Scientist: The site on this Rossmann fold domain-containing protein from Erythrobacter mixes greasy side chains, charged ones and exposed backbone. How should a binder balance nonpolar contact against hydrogen bonding there?

The target is: MAEQVVQTIGDLHESSLAAAKAFFDDHYDRTLELLGGENVKSLVIALPAAGPDHDDWRRTLARDLARAQTPKRVNVMGASNPDAAQEMLTYLRNAPGVTGQYLAAHE

The starting binder, an 83-residue minibinder, is: GLSVKELLKALREAQKYIDEIYDEIIEKIYKENGLPEDEDGSVTFIFKSSDGLYVKAKVSLFPDGIIYLTDFDYSDDEDDLLN

Folding the sequences together gives this model.
């Protein structure tokens, strides 16, 4: 039973504004489609690892989606490797009190 | 920064702390923020984890009437978190 869905995005842009624009241009409709699933209770948007100049738009995305989509949880993740990503996804699956966060794993 | 395992351990401790004082957090949010229509109410608190790390947690009341952990920071120096 799929309670948590992951939207993995492999590439955006180096600059924060261009990356945010690319997300909304290329991926946002898919995000809403995934959130429309009847069995979806949690969505994680998995983005490529990025520097701190991306933190603000990523946090805002997570917060605004989570607020709009309650009681479905929405979190955003930036991960540098698959093992770190999997640990974070396992955490988020089992953390019903966590939403609207941007979690960056640097290992 | 913390390894993923250390980060997740600190996050789990924050969740446990929030669960322990859940009603106190709700009362504080209502008293400090009010609940204007269409806005989140939130509170921030700092606690010391079992590993001696200071954790700053933001807890928000969302439109579904439930509180969530919505931001998280940490430092080995409490003064770094007092912004």
């Amino acid at each position: 039973m799929a309670e948590q869905v992951v939207q993995t995005i492999g590439d955006l842009h180096e600059s924060s504004l261009a990356a945010a624009k690319a997300f909304f241009d290329d991926h946002y409709d898919r995000t809403l489609e995934l959130l429309g699933g009847e069995n979806v209770k949690s969505l994680v948007i998995a983005l490529p690892a990025a520097g701190p100049d991306h933190d603000d738009w990523r946090r805002t995305l997570a917060r605004d989606l989570a607020r709009a989509q309650t009681p479905k949880r929405v979190n955003v993740m930036g991960a540098s490797n698959p093992d770190a990503a999997q640990e974070m996804l396992t955490y988020l699956r089992n953390a019903p009190g966590v939403t609207g966060q941007y979690l960056a794993a640097h290992e | 920064g913390l390894s993923v395992k250390e980060l997740l351990k600190a996050l789990r401790e924050a969740q446990k702390y929030i669960d322990e004082i859940y009603d106190e957090i709700i009362e504080k949010i209502y008293k400090e923020n009010g609940l204007p229509e269409d806005e989140d109410g939130s509170v921030t608190f700092i606690f010391k984890s079992s590993d001696g790390l200071y954790v700053k947690a933001k807890v928000s009341l969302f439109p579904d009437g439930i509180i969530y952990l919505t931001d998280f920071d940490y430092s080995d120096d409490e003064d770094d978190l007092l912004n």

Colleague: All structures and outcomes here are predictions from modeled complexes, not measurements. The binder's first helix lies against target E87, M88, Y91 and L103. Its third strand pairs with the backbone of target G97 to Q101, while its second strand and loops reach target A66, R67 and T70. Each mutant is compared with the best design so far, the parent sequence.

Scientist: Take I to G at position 25 with L to E at position 69. Binder I25, in the first helix, has no steady target contact. Binder L69 hydrogen-bonds through its backbone to target G97, T99 and Q101, and rests on V98. Stronger or weaker?

Colleague: Predicted weaker, with no reliable pose. Glycine may loosen the helix, or glutamate may put charge against a nonpolar neighbor.

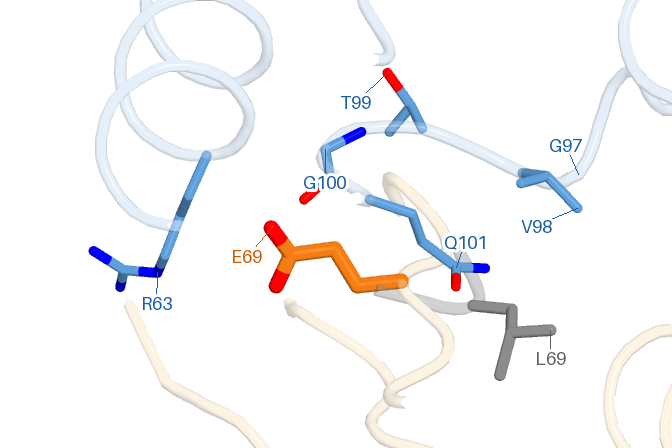
L to E at position 69, overlaid on the parent pose near target G97 to Q101, with the old side chain gray, the new orange and target residues blue. Throughout, dashed lines are the polar contacts of just the one model drawn; only those that persist from model to model count as bonds in the text.

Scientist: Does P to Q at position 63 with D to L at position 64 bind more tightly? In this binder loop, P63 has no steady contact and D64 touches target T70.

Colleague: No, predicted binding is weaker, and the pose is uncertain. Losing a rigid proline or exposing a leucine might unsettle the loop.

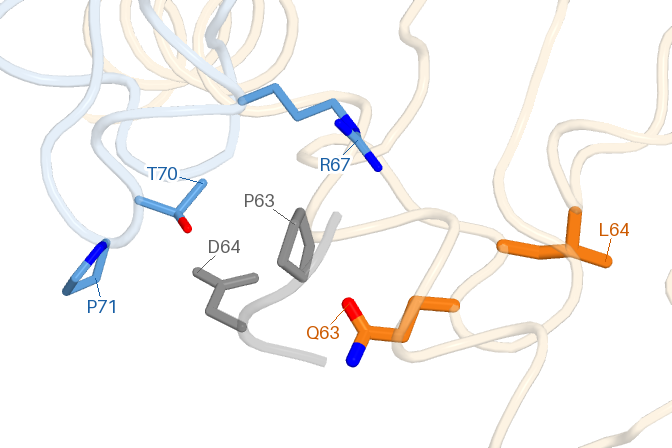
P to Q at position 63 and D to L at position 64, overlaid on the parent pose near target R67, T70 and P71.

Scientist: Should L to F at positions 7 and 11 leave binding intact? On the first helix, L7 grazes target A104, and L11 sits against target Y91 and L103.

Colleague: Binding is predicted to worsen, and no dependable pose emerges. Two rings may be too bulky for this helix face.

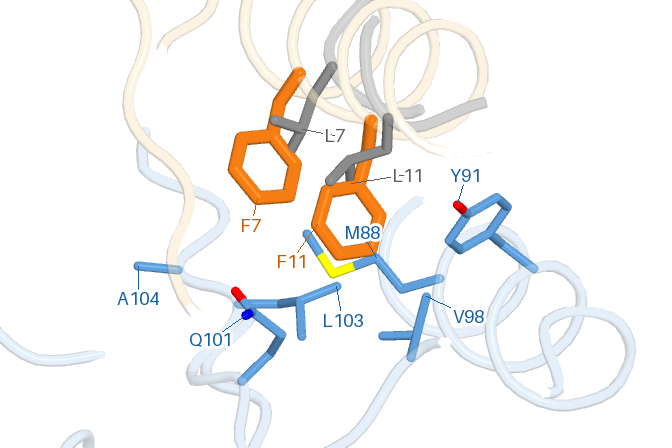
L to F at positions 7 and 11, with target M88, Y91 and L103.

Scientist: Does L to V at position 8 with F to Y at position 62 compromise recognition? Helix residue L8 touches target E87 and Y91, and strand residue F62 lies against target A66, R67, T70 and T99.

Colleague: No, predicted recognition improves, and this mutant becomes the parent sequence. Binder V8 keeps only target Y91, Y62 keeps all the ring's partners, and L7 gains target M88. The smaller valine may let the helix settle, or tyrosine may suit its partly polar surroundings.

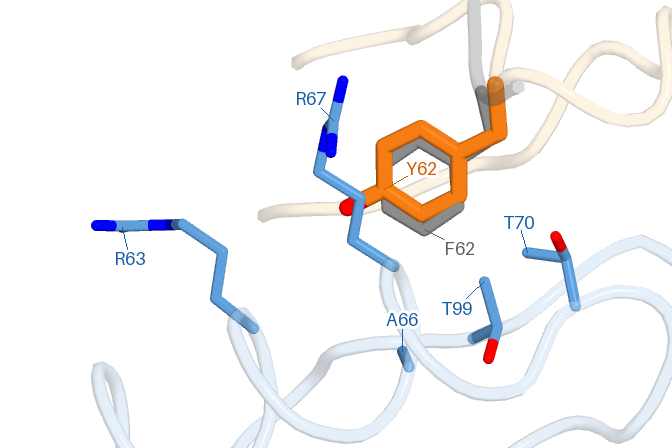
F to Y at position 62, with target A66, R67, T70 and T99.

Scientist: Does L to Q at position 11 with D to G at position 71 gain or lose affinity? Binder L11 touches target Y91 and L103, while D71, on the third strand, brushes target Q101.

Colleague: It gains a great deal of predicted affinity, and both swaps carry forward. Binder Q11 stays against target Y91 and hydrogen-bonds to both Y91 and Q101, while G71 still only brushes Q101. Binder V4 now also meets target M88, and binder T70 meets target T99. An amide bridging two polar groups is a plausible cause, though removing the aspartate may contribute.

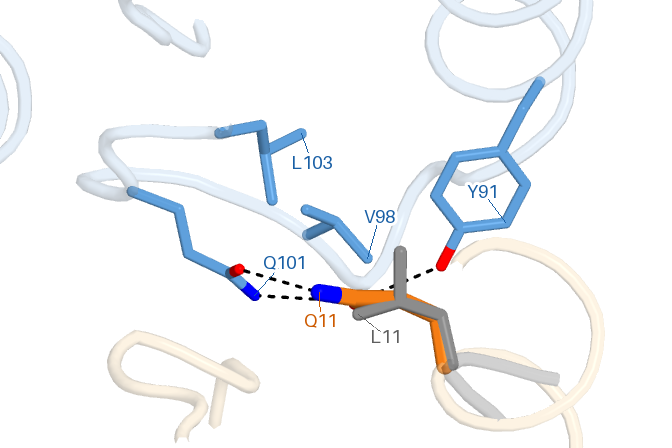
L to Q at position 11, with target Y91, Q101 and L103.

Scientist: Would V to F at position 4 make a stronger or weaker binder? Early in the first helix, V4 contacts target A84, E87, M88 and A105.

Colleague: Neither, by prediction, so valine stays. The ring leaves target E87 and adds A79, A85 and A104, while binder L7 gains target A105 and binder V8 gains target M88. Extra contact evidently need not bring a benefit.

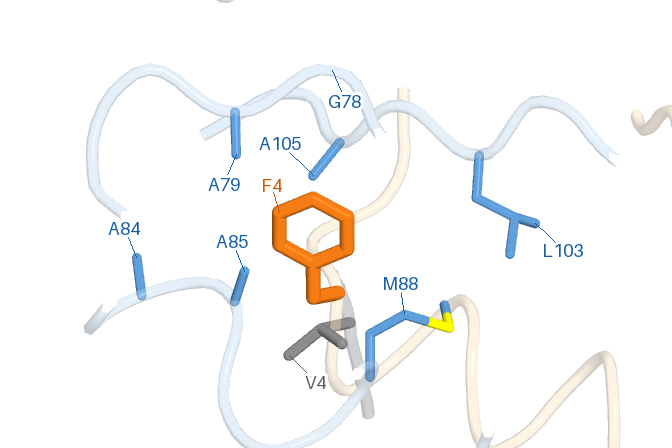
V to F at position 4, with target A79, A84, A85, M88 and A105.

Scientist: Does D to S at position 40 tighten binding? That binder loop aspartate forms a salt bridge with target R67.

Colleague: No, predicted binding is essentially unchanged, and the swap is not kept. Serine only skims the arginine. Water may compete well enough for these charges that pairing them adds little.

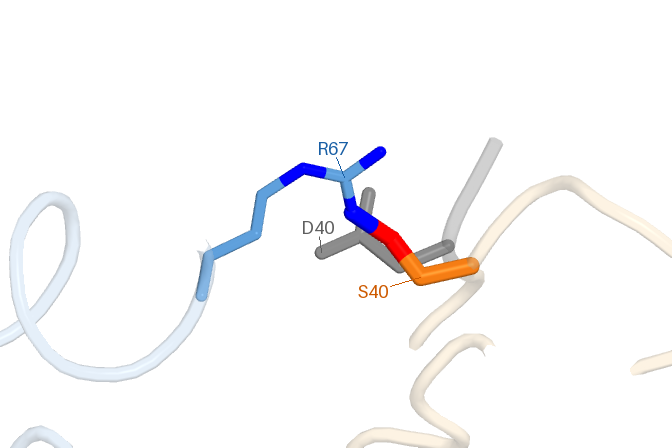
D to S at position 40, with target R67.

Scientist: Should I expect K to S at position 58 to change binding? Binder K58, on the second strand, just reaches target R63.

Colleague: The prediction leaves binding intact, and the parent sequence stands. Serine has no steady contact, and any repulsion between the two positive charges was probably minor.

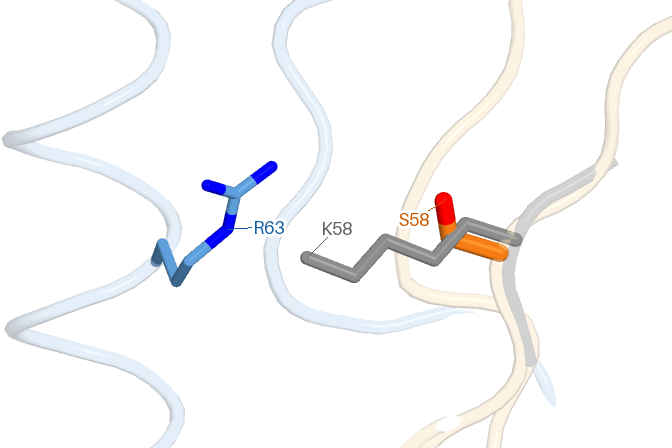
K to S at position 58, with target R63.

Scientist: Does D to N at position 64, where the binder loop touches target T70, compromise recognition?

Colleague: No, modeled recognition is unaffected, and aspartate is retained. The similarly shaped asparagine makes the same contact, so the charge seems dispensable.

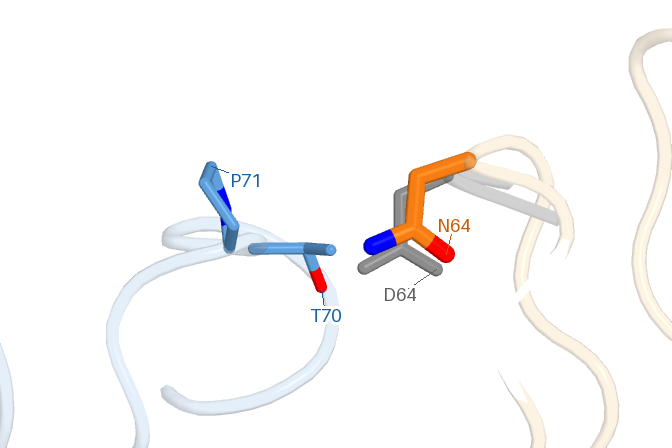
D to N at position 64, with target T70 and P71.

Scientist: What happens to affinity with L to T at position 2 and V to F at position 8? Binder L2, ahead of the helix, grazes target H106, and V8 rests on target Y91.

Colleague: Predicted affinity falls sharply. Binder T2 has no steady contact, and F8 touches target E87, M88 and Y91, while binder V4 loses target M88. The ring may wedge the helix out of place, though the swap at position 2 could share the blame.

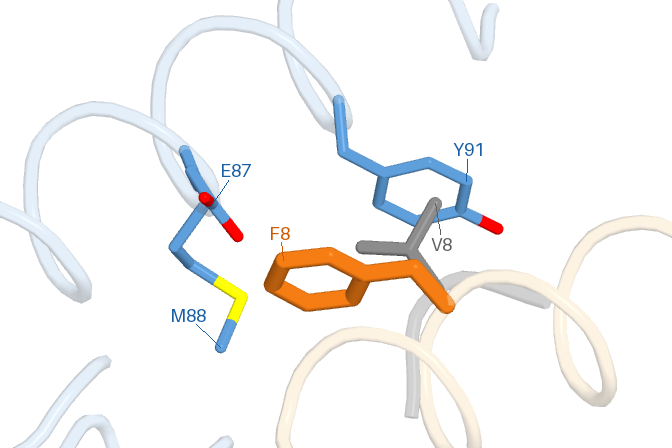
V to F at position 8, with target E87, M88 and Y91.

Scientist: Stronger or weaker with S to T at position 3 and Q to S at position 11? Binder S3 skims target H106, and Q11 bridges target Y91 and Q101.

Colleague: Much weaker, as modeled. Binder T3 skims target H106 and E107. Binder S11 keeps the hydrogen bond to target Y91 but not Q101, and binder L69 loses target V98. Serine is probably too short to bridge, although neither swap is tested alone.

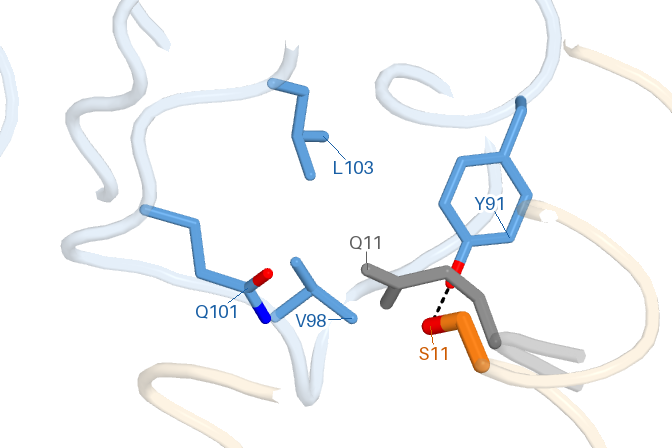
Q to S at position 11, with target Y91 and Q101.

Scientist: Does V to A at position 4 bind more tightly? The binder's valine touches target A84, E87, M88 and A105.

Colleague: Yes, it is predicted to, and this mutant is the new parent sequence. Alanine keeps only target A84 and E87, while binder L7 gains target L103. A small, helix-favoring residue may seat the helix better. Phenylalanine is tolerated here too, so simple crowding cannot be the whole explanation.

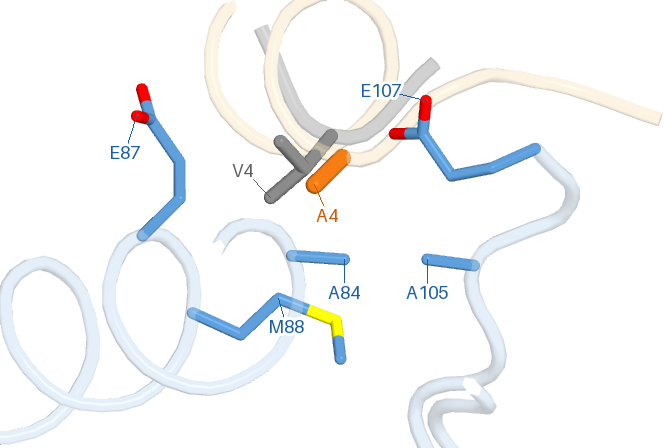
V to A at position 4, with target A84, E87, M88 and A105.

Scientist: Should F to I at position 47 leave binding intact? It sits on the binder's first strand, with no steady target contact.

Colleague: Intact, the prediction says, and the swap is not adopted. Isoleucine also stays clear of the target. Binder L69 loses target V98, apparently at little cost.

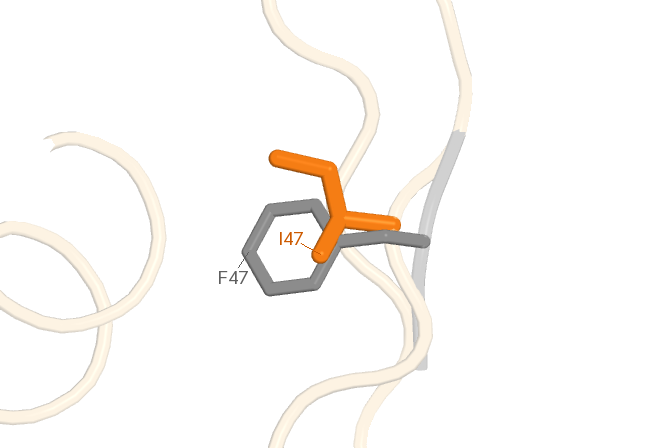
F to I at position 47, with no target residue near enough to draw.

Scientist: Does P to Q at position 63 with L to S at position 69 compromise recognition? Binder P63 now touches target R67, and L69 still pairs with the target backbone beside V98.

Colleague: Yes, severely in the prediction, and no trustworthy pose remains. Serine could make the same backbone bonds, so leucine may help hold the strand in shape. The lost proline could equally be responsible.

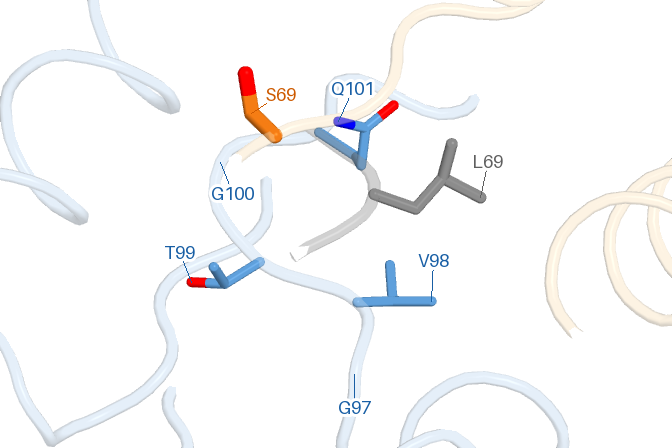
L to S at position 69, with target G97 to Q101.

Scientist: Is affinity gained or lost with D to Y at position 38 and F to Q at position 72? Binder loop residue D38 has a backbone hydrogen bond with target R67, and F72, on the third strand, grazes target Q101.

Colleague: Predicted affinity is lost. Binder Y38 has no steady contact, Q72 still grazes target Q101, and binder Q15 loses target V98. The missing hydrogen bond may matter, or phenylalanine may support the binder's own fold.

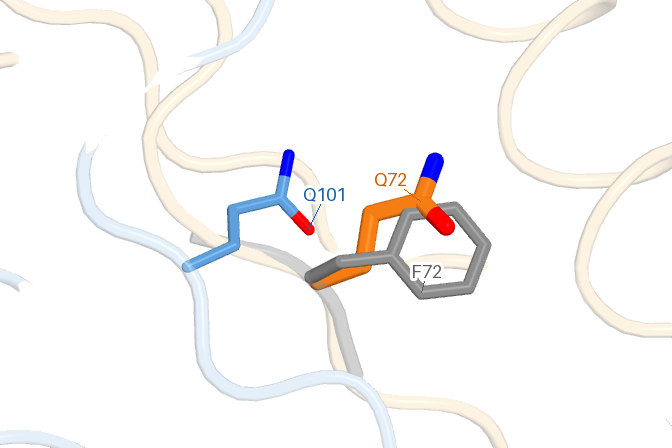
F to Q at position 72, with target Q101.

Scientist: Would Q to L at position 11 with D to E at position 64 be stronger or weaker? Binder Q11 hydrogen-bonds to target Y91 and Q101, and D64 touches target T70.

Colleague: Far weaker, by prediction. Leucine lies against target Y91 and L103 without either hydrogen bond, and binder E64 hardly reaches target T70. Binder A4 and L7 gain target M88 and binder Q15 packs against target Y91, though L7 loses target L103. This again suggests the amide matters, but the longer glutamate may also hurt.

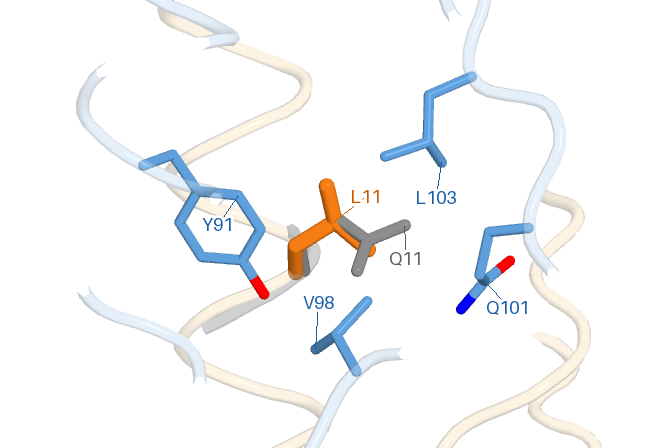
Q to L at position 11, with target Y91, Q101 and L103.

Scientist: Does K to E at position 5 tighten binding? This lysine on the binder's helix lies against target E87.

Colleague: No, computed binding is about the same, and lysine stays. Glutamate only brushes target E87, binder A4 gains target M88, and binder D40 no longer packs against target R67. Charge here seems to matter little.

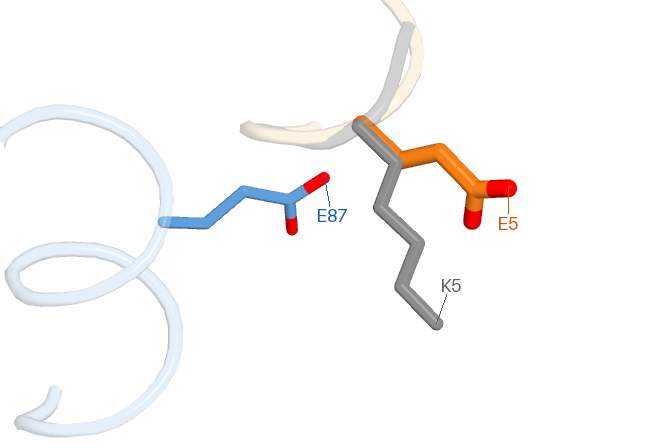
K to E at position 5, with target E87.

Scientist: Should L to D at position 7 with P to I at position 63 change binding? Binder L7 rests on target L103, and binder P63 on target R67.

Colleague: Yes, predicted binding is far worse, with no convincing pose. Burying aspartate against leucine would be costly, and the loop may need its proline, but the two effects cannot be separated.

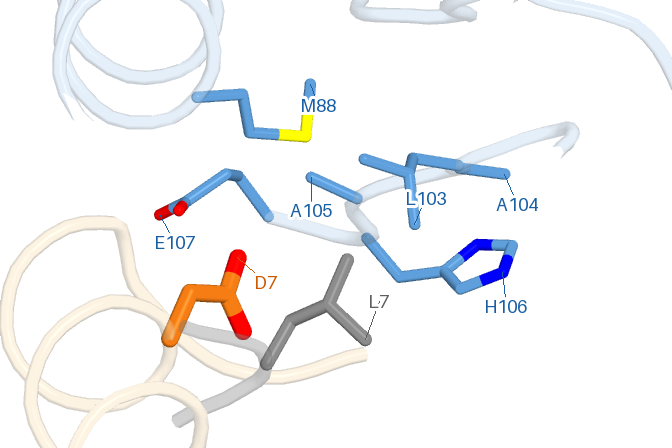
L to D at position 7, overlaid on the parent pose near target M88, L103 and A104.

Scientist: Which design comes out best?

Colleague: The one with V to A at position 4, L to V at position 8, L to Q at position 11, F to Y at position 62 and D to G at position 71. It is predicted to bind far better than the start, with a confidently modeled interface.

Its sequence is: GLSAKELVKAQREAQKYIDEIYDEIIEKIYKENGLPEDEDGSVTFIFKSSDGLYVKAKVSLYPDGIIYLTGFDYSDDEDDLLN

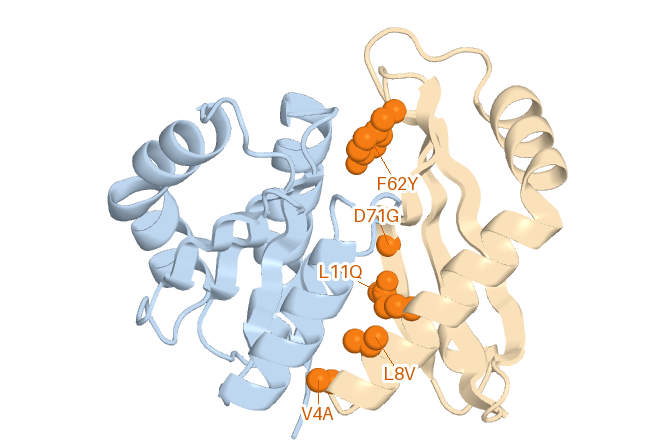
The final complex, with the target pale blue, the binder pale orange and side chains that differ from the start as orange spheres.

Scientist: So what does this target want from a binder?

Colleague: The predictions favor a helix with compact side chains at binder positions 4 and 8, leucine at 7 against target L103, and glutamine at 11, long and polar enough to bridge target Y91 and Q101. Binder R12 and Q15 also meet that tyrosine. They favor a strand paired with the target backbone through binder L69, flanked by Y68 and T70, with an aromatic ring at binder position 62 against target A66, R67 and T99. Charges at binder positions 5, 40, 58 and 64 look negotiable.

They argue against a bulky ring at binder position 8, charge at 7, polar replacements for L69, shortening Q11 or making it nonpolar, and losing P63. Those cautions all come from paired swaps, so each is an inference. Overall, the models favor good fit and well-placed hydrogen bonds over sheer nonpolar bulk.